Substitutions in an antibody Fv against a DUF2917 domain-containing protein

The target was a DUF2917 domain-containing protein from Deltaproteobacteria bacterium ADurb.Bin510.

Target sequence, possibly one domain of the protein: MPEIELKRNQVLRLKPGRYQVHSGCLWLTVRGQDLILEAGASCRLKGPVLAQALSATRLSLRPAPGGLRRLSLRVG

Starting Fv, numbered sequentially along each chain: VH: QVQLQQSGAELARPGASVKLSCKATGYTFRHYFMQWVKQRPGQGMEWIGAIYPGLGVGRYTQKFKGKATLTADKSSSTAFMQLRSLASEDSAVYYCARGYDPTIPSPFAYWGQGTTLTVSS VL: QAVVTQESALTTSPGETVTLTCRSSTGAVGEGNYANWVQEKPDHLFTGLIGGTSNRLPGVPARFSGSLIGDKAALTITGAQTEDEAIYFCALQFGLSRVFGGGTKLTVL

Nothing was measured in the lab; structures and outcomes alike were computed.

1. Light G95E, in CDR-L3, left predicted binding about the same. The glycine had only grazed target T29 and L50, whereas the glutamate lay against L50 and formed a salt bridge with target R13. The charges were complementary, but the new pair brought no clear gain, and the starting design remained the best so far.

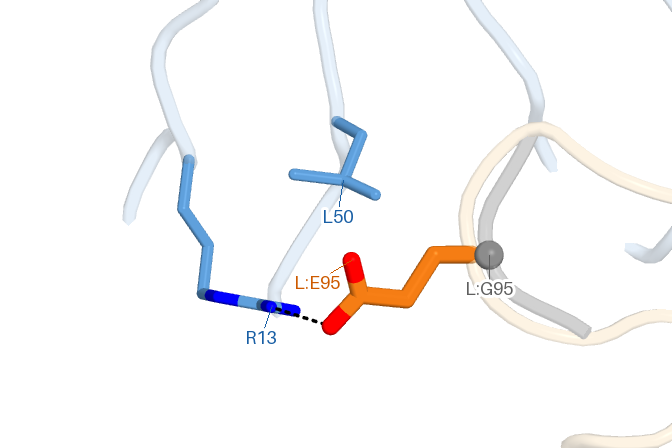
Light G95E with target R13 and L50, showing the old side chain in gray, the new one in orange and target residues in blue. Here and below, any dashes link polar atoms that lie close in one sampled model; the discussion ignores those that don't recur across predictions.

2. Heavy H31Y, heavy Q35N and light R98Q together made a poorer predicted binder and were dropped. Heavy H31 had hydrogen-bonded to target R74. Heavy Q35 and light R98 had converged on target D34, through a hydrogen bond and a salt bridge respectively. Shortening one partner of that carboxylate and neutralizing the other may have been costly, but the variant could not be placed reliably, and no substitution could be blamed individually.

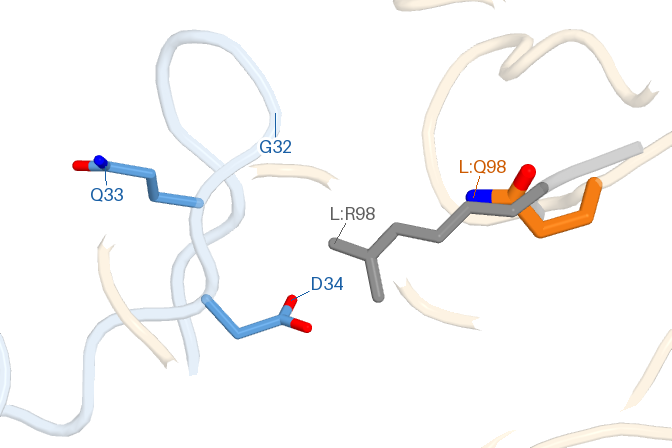
Light R98Q with target G32, Q33 and D34.

3. Heavy F33I, in CDR-H1, was predicted to be tolerated but was not kept. The phenylalanine had rested against target W27, D34, L35, I36 and G76, and isoleucine retained all but L35. Nearby, heavy Y52 gained contact with target L54 and a hydrogen bond to E38, while heavy V57 lost target W27. A branched hydrocarbon could apparently cover this largely nonpolar patch about as well as a ring.

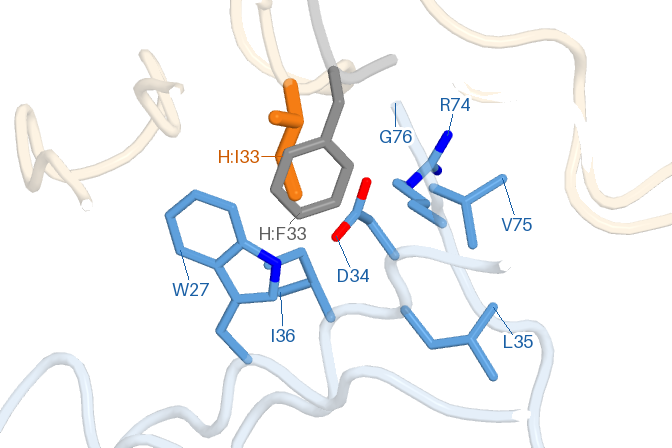
Heavy F33I with target residues including W27, D34, L35 and I36.

4. With heavy Y32W, heavy L55K and light G95F, predicted affinity hardly moved. Each position went from a glancing contact to closer packing: heavy W32 on target G76, heavy K55 on target C25 and L54, and light F95 on target L50. Heavy V57 again lost target W27. Extra packing did not add up to an advantage, and the set was left behind.

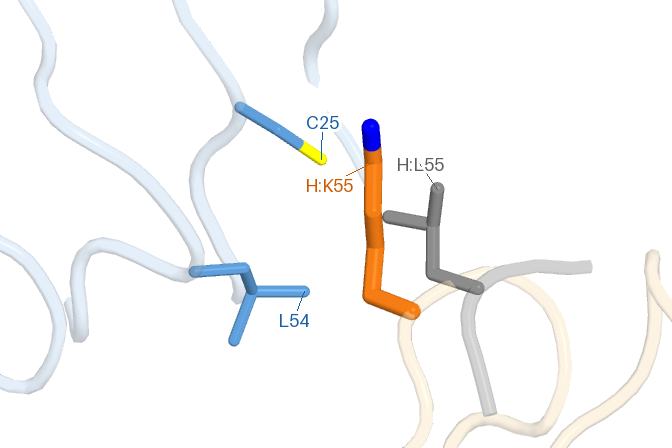
Heavy L55K with target C25 and L54.

5. Heavy F33A weakened predicted binding and was discarded. No dependable bound structure emerged, but a methyl group could hardly have covered the surface around target W27 and I36 as phenylalanine had. Since isoleucine had been tolerated, the likely problem was lost nonpolar bulk rather than lost aromaticity.

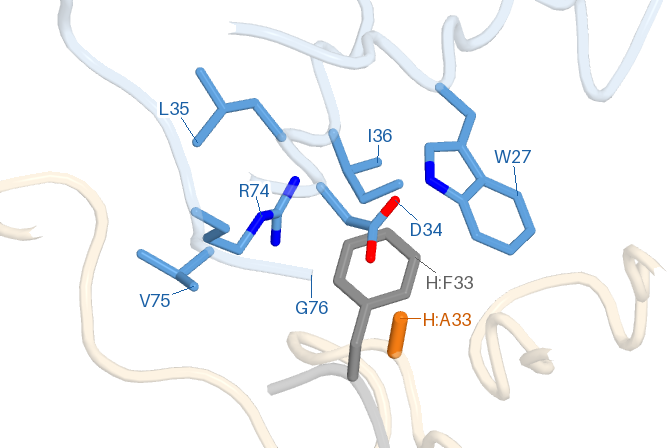
Heavy F33A with target residues including W27, I36 and G76.

6. The CDR-H2 combination of heavy Y52F, V57L and R59T came out behind in the prediction and was not kept. Heavy Y52 had hydrogen-bonded to target R74, and heavy V57 had leaned on target W27 and L54. Heavy R59 had lain against target W27, hydrogen-bonded to T29 and Q52, and formed a salt bridge with D34. Threonine lacks arginine's reach and charge, which made it a plausible cause, although the variant's placement was uncertain and the effects could not be separated.

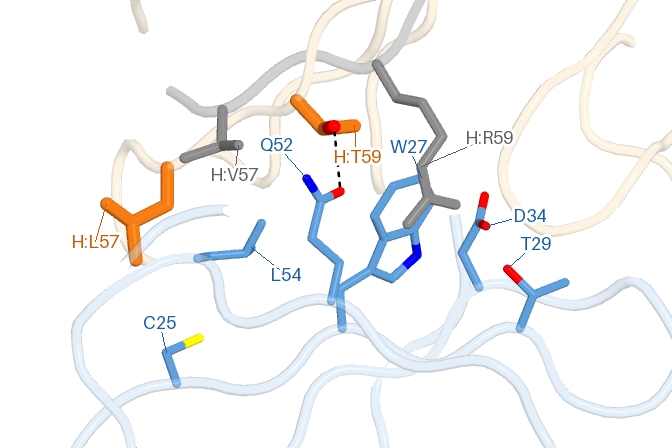
Heavy R59T and V57L with target W27, T29, D34, Q52 and L54.

7. Heavy Y52F, R59Y and P105H lowered predicted affinity and were set aside. The new contacts could not be established. As in the previous trial, the binder gave up the hydroxyl of heavy Y52 and the charge of heavy R59. It also lost the CDR-H3 proline that had sat against target R31 and Q33. Any of these losses could have contributed.

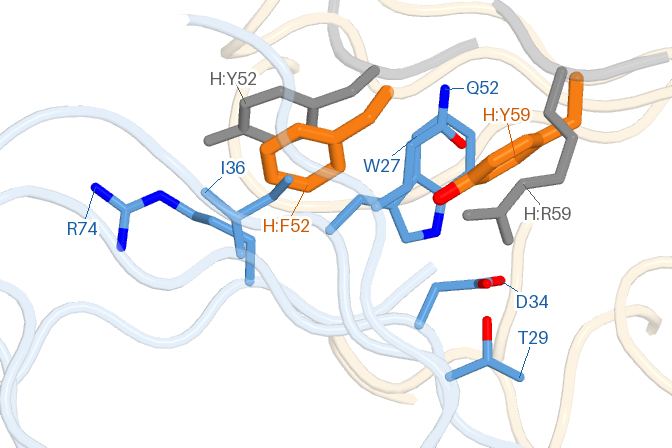
Heavy R59Y and Y52F, laid onto the earlier design's pose, with target W27, T29, D34, I36, Q52 and R74.

8. Heavy Y32M, heavy P102D and light R98N were predicted to be damaging as a group and were dropped. Heavy Y32 had brushed target V75, heavy P102 had packed against it, and light R98 had paired with target D34. A charge beside the nonpolar valine, or the missing salt bridge, might have been responsible, but there was no trustworthy pose to check.

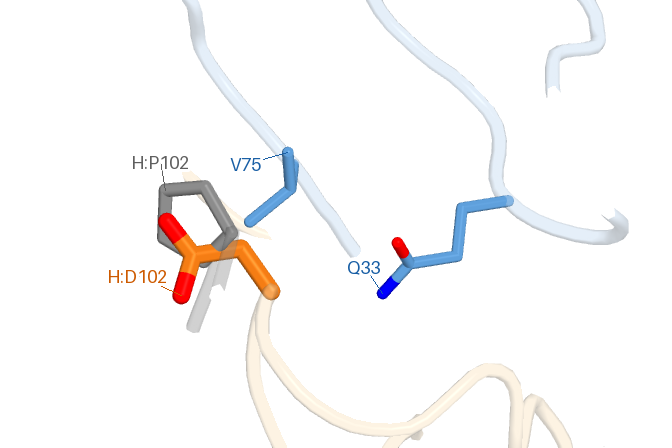
Heavy P102D with target Q33 and V75.

9. Heavy H31E, in CDR-H1, came out level with the best design so far and was not adopted. The histidine had packed against target R74 and hydrogen-bonded to it; the glutamate only skimmed R74 and V75. An acid placed near an arginine thus produced no salt bridge, and the original bond seemed dispensable.

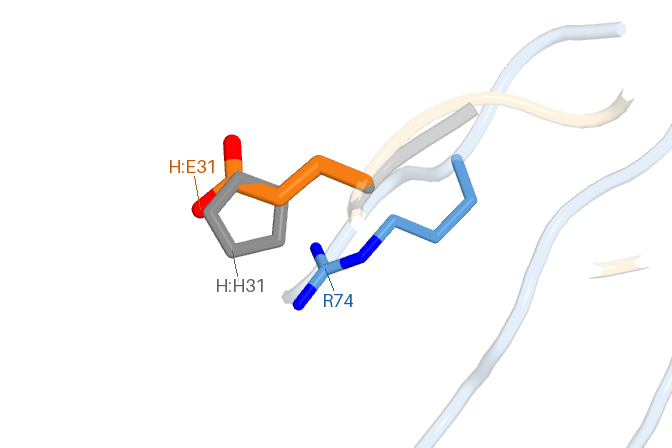
Heavy H31E with target R74.

10. After heavy F33W, Y52T and P102D, predicted affinity fell, and the set was rejected. The original residues had covered the target's W27 patch, I36 and R74, and V75 respectively. Tryptophan may have been too large, threonine too short or aspartate too polar. Without a reliable model of the complex, these remained guesses.

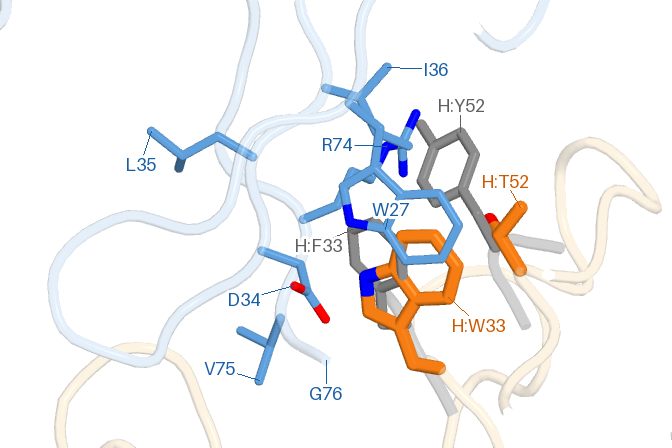
Heavy F33W and Y52T with target residues including W27, I36 and R74.

11. Heavy G99A, in CDR-H3, made little difference to predicted binding and was not retained. Glycine had made marginal contact with target G76, and alanine found no consistent partner. The added methyl appeared to fit without contributing.

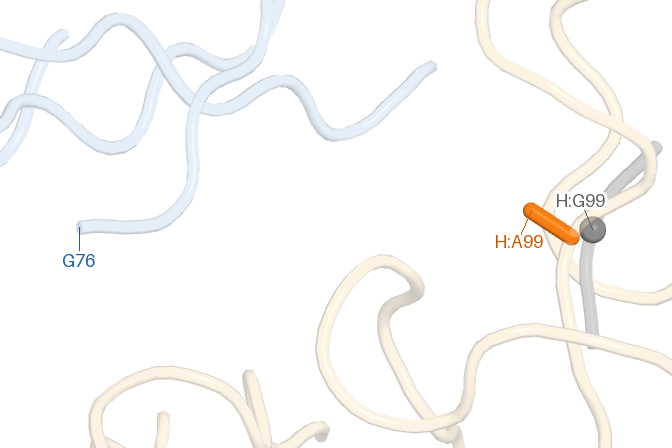
Heavy G99A with target G76.

12. Heavy P105K gave a poorer predicted binder and was discarded. The proline had fitted against target R31 and Q33, while the variant had no well-defined position on the target. Lysine may have been repelled by R31, or the loop may have needed proline's rigidity. The latter would also fit trial 7, which included histidine here.

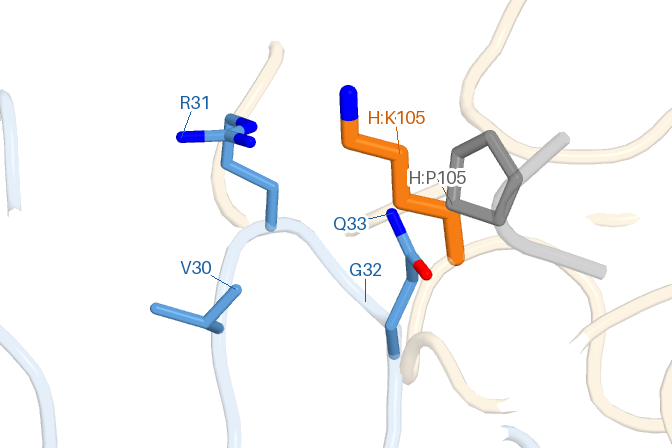
Heavy P105K, laid onto the earlier design's pose, with target V30, R31, G32 and Q33.

13. Heavy H31N was predicted to be tolerated, with no gain, so the starting design still stood. Asparagine lost the hold on target R74 and made no lasting contact in its place. Together with trial 9, this suggested that the side chain at heavy 31 carried little of the interface.

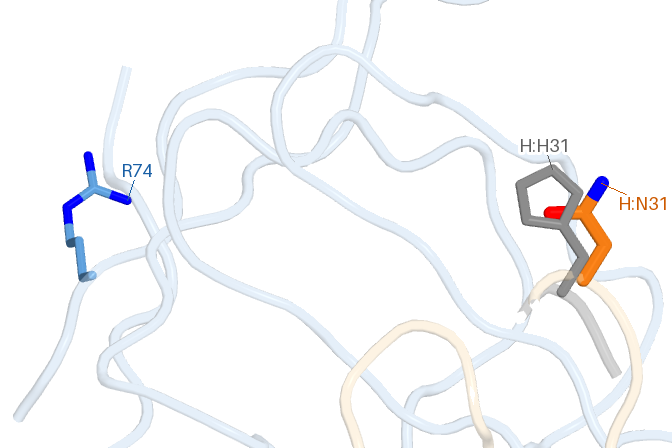
Heavy H31N with target R74.

14. Heavy Y100G, in CDR-H3, made predicted binding far stronger, and the variant became the best design so far. The tyrosine had only grazed target V75, and the glycine scarcely reached target Q33 and G76, so direct contacts did not explain the gain. Removing a bulky ring or freeing the backbone may have let the loop settle more favorably.

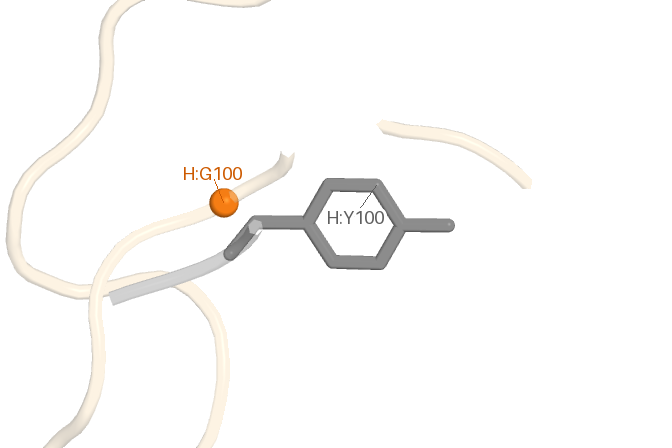
Heavy Y100G, with no target residue close enough to be drawn.

15. Heavy Y52H, heavy L55Y and light G95E, added to that design, came out ahead in the prediction and were all carried forward. Heavy Y52 had by then been resting on target I36; the histidine instead met L54 and G76 and hydrogen-bonded to the G76 backbone. Heavy L55 had made only faint contacts, whereas the tyrosine spread over target C25, L54 and S55, and its backbone hydrogen-bonded to target R8. Light E95 again replaced glycine's slight touch on target L50 with packing and added a salt bridge to R13. Elsewhere, heavy V57 reached target R8 and N9, and heavy H31 made a backbone-to-backbone hydrogen bond with target G76. Light L96 lost target V11, and light R98 lost a hydrogen bond to the target G32 backbone. Light G95E alone had been neutral, which hinted at a contribution from CDR-H2, but that test preceded heavy Y100G, so the credit belonged to the group.

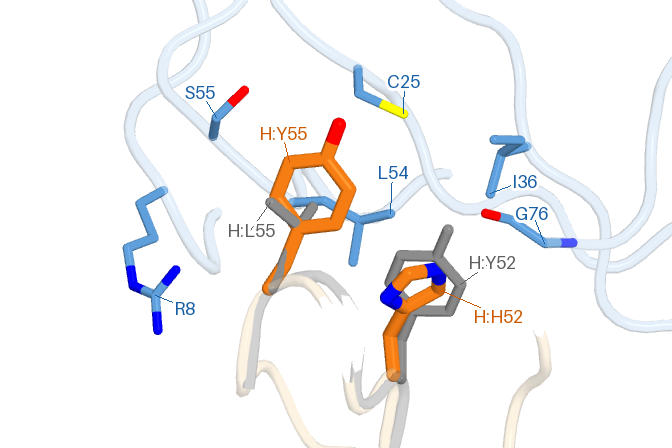
Heavy L55Y and Y52H, with the old binder laid onto the new pose, beside target R8, C25, I36, L54, S55 and G76.

16. Heavy G58A, in CDR-H2, left predicted affinity essentially unchanged from the best design so far and was not kept. Both residues hydrogen-bonded to target Q52 through the backbone, which probably explained why a small side chain mattered so little.

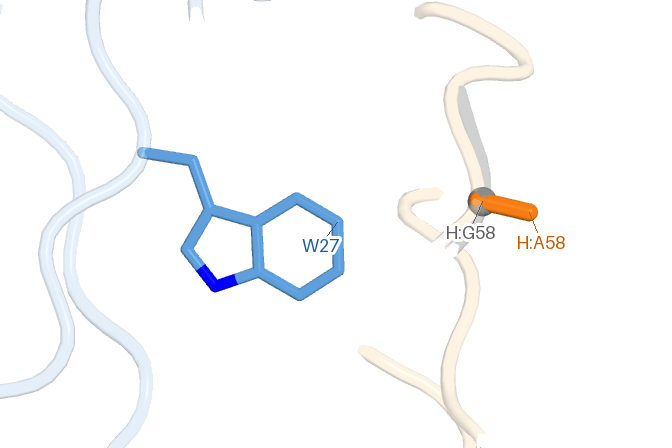
Heavy G58A with target W27.

17. Light S97G, in CDR-L3, was predicted to be advantageous and was kept. Neither serine nor glycine touched the target consistently, but neighboring contacts shifted: light Q93 came against target G32, and light E95 traded packing on target L50 for packing on R13. Glycine permits backbone angles that serine disfavors, so the benefit may have come from a rearranged loop.

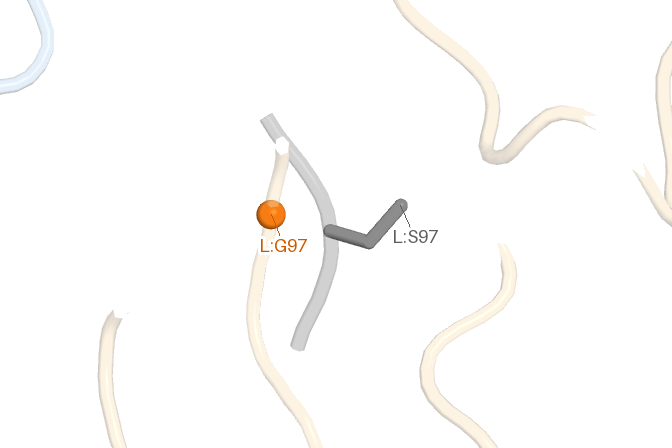
Light S97G, with no target residue close enough to be drawn.

The best design overall carried heavy Y52H, L55Y and Y100G with light G95E and S97G. It was a far better predicted binder than the starting Fv, and its interface was modelled with confidence.

Final sequence: VH: QVQLQQSGAELARPGASVKLSCKATGYTFRHYFMQWVKQRPGQGMEWIGAIHPGYGVGRYTQKFKGKATLTADKSSSTAFMQLRSLASEDSAVYYCARGGDPTIPSPFAYWGQGTTLTVSS VL: QAVVTQESALTTSPGETVTLTCRSSTGAVGEGNYANWVQEKPDHLFTGLIGGTSNRLPGVPARFSGSLIGDKAALTITGAQTEDEAIYFCALQFELGRVFGGGTKLTVL

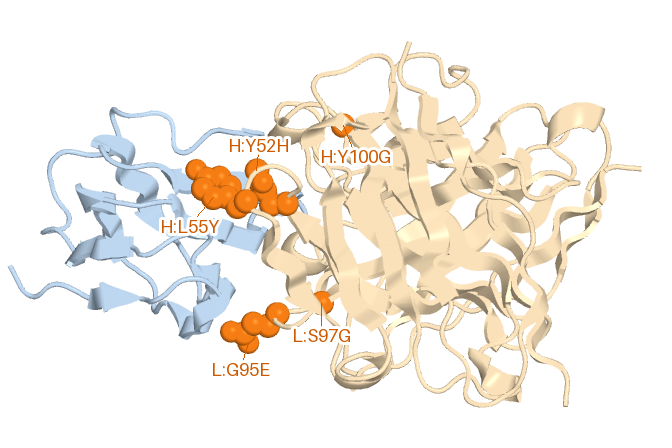
The whole final complex, with the target in pale blue, the binder in pale orange and the side chains that differ from the start as orange spheres.

The predictions favored a binder that covered the target's nonpolar strand residues and supplied partners for the polar ones among them. At heavy 33, over target W27 and I36, that meant a substantial hydrophobic side chain, either phenylalanine or isoleucine. In the final model, heavy Q35 and light R98 offered target D34 a hydrogen bond and a positive charge. The long side chain of heavy R59, no longer paired with D34, lay on target W27 and L50 and hydrogen-bonded to T29 and Q52. Heavy P102 and P105 presented compact rings to target V75 and Q33.

The predicted gains came from glycine at heavy 100 and light 97, where little direct contact was made, and from a joint change that put heavy H52 and Y55 around target L54 and acidic light E95 opposite target R13. Heavy 31 accepted glutamate or asparagine, and heavy 58 and 99 accepted alanine. The clearest things to avoid were alanine at heavy 33 and lysine at heavy 105. The predictions also disfavored every combination that replaced heavy Q35, R59 or P102, or light R98, although none of those residues was changed alone.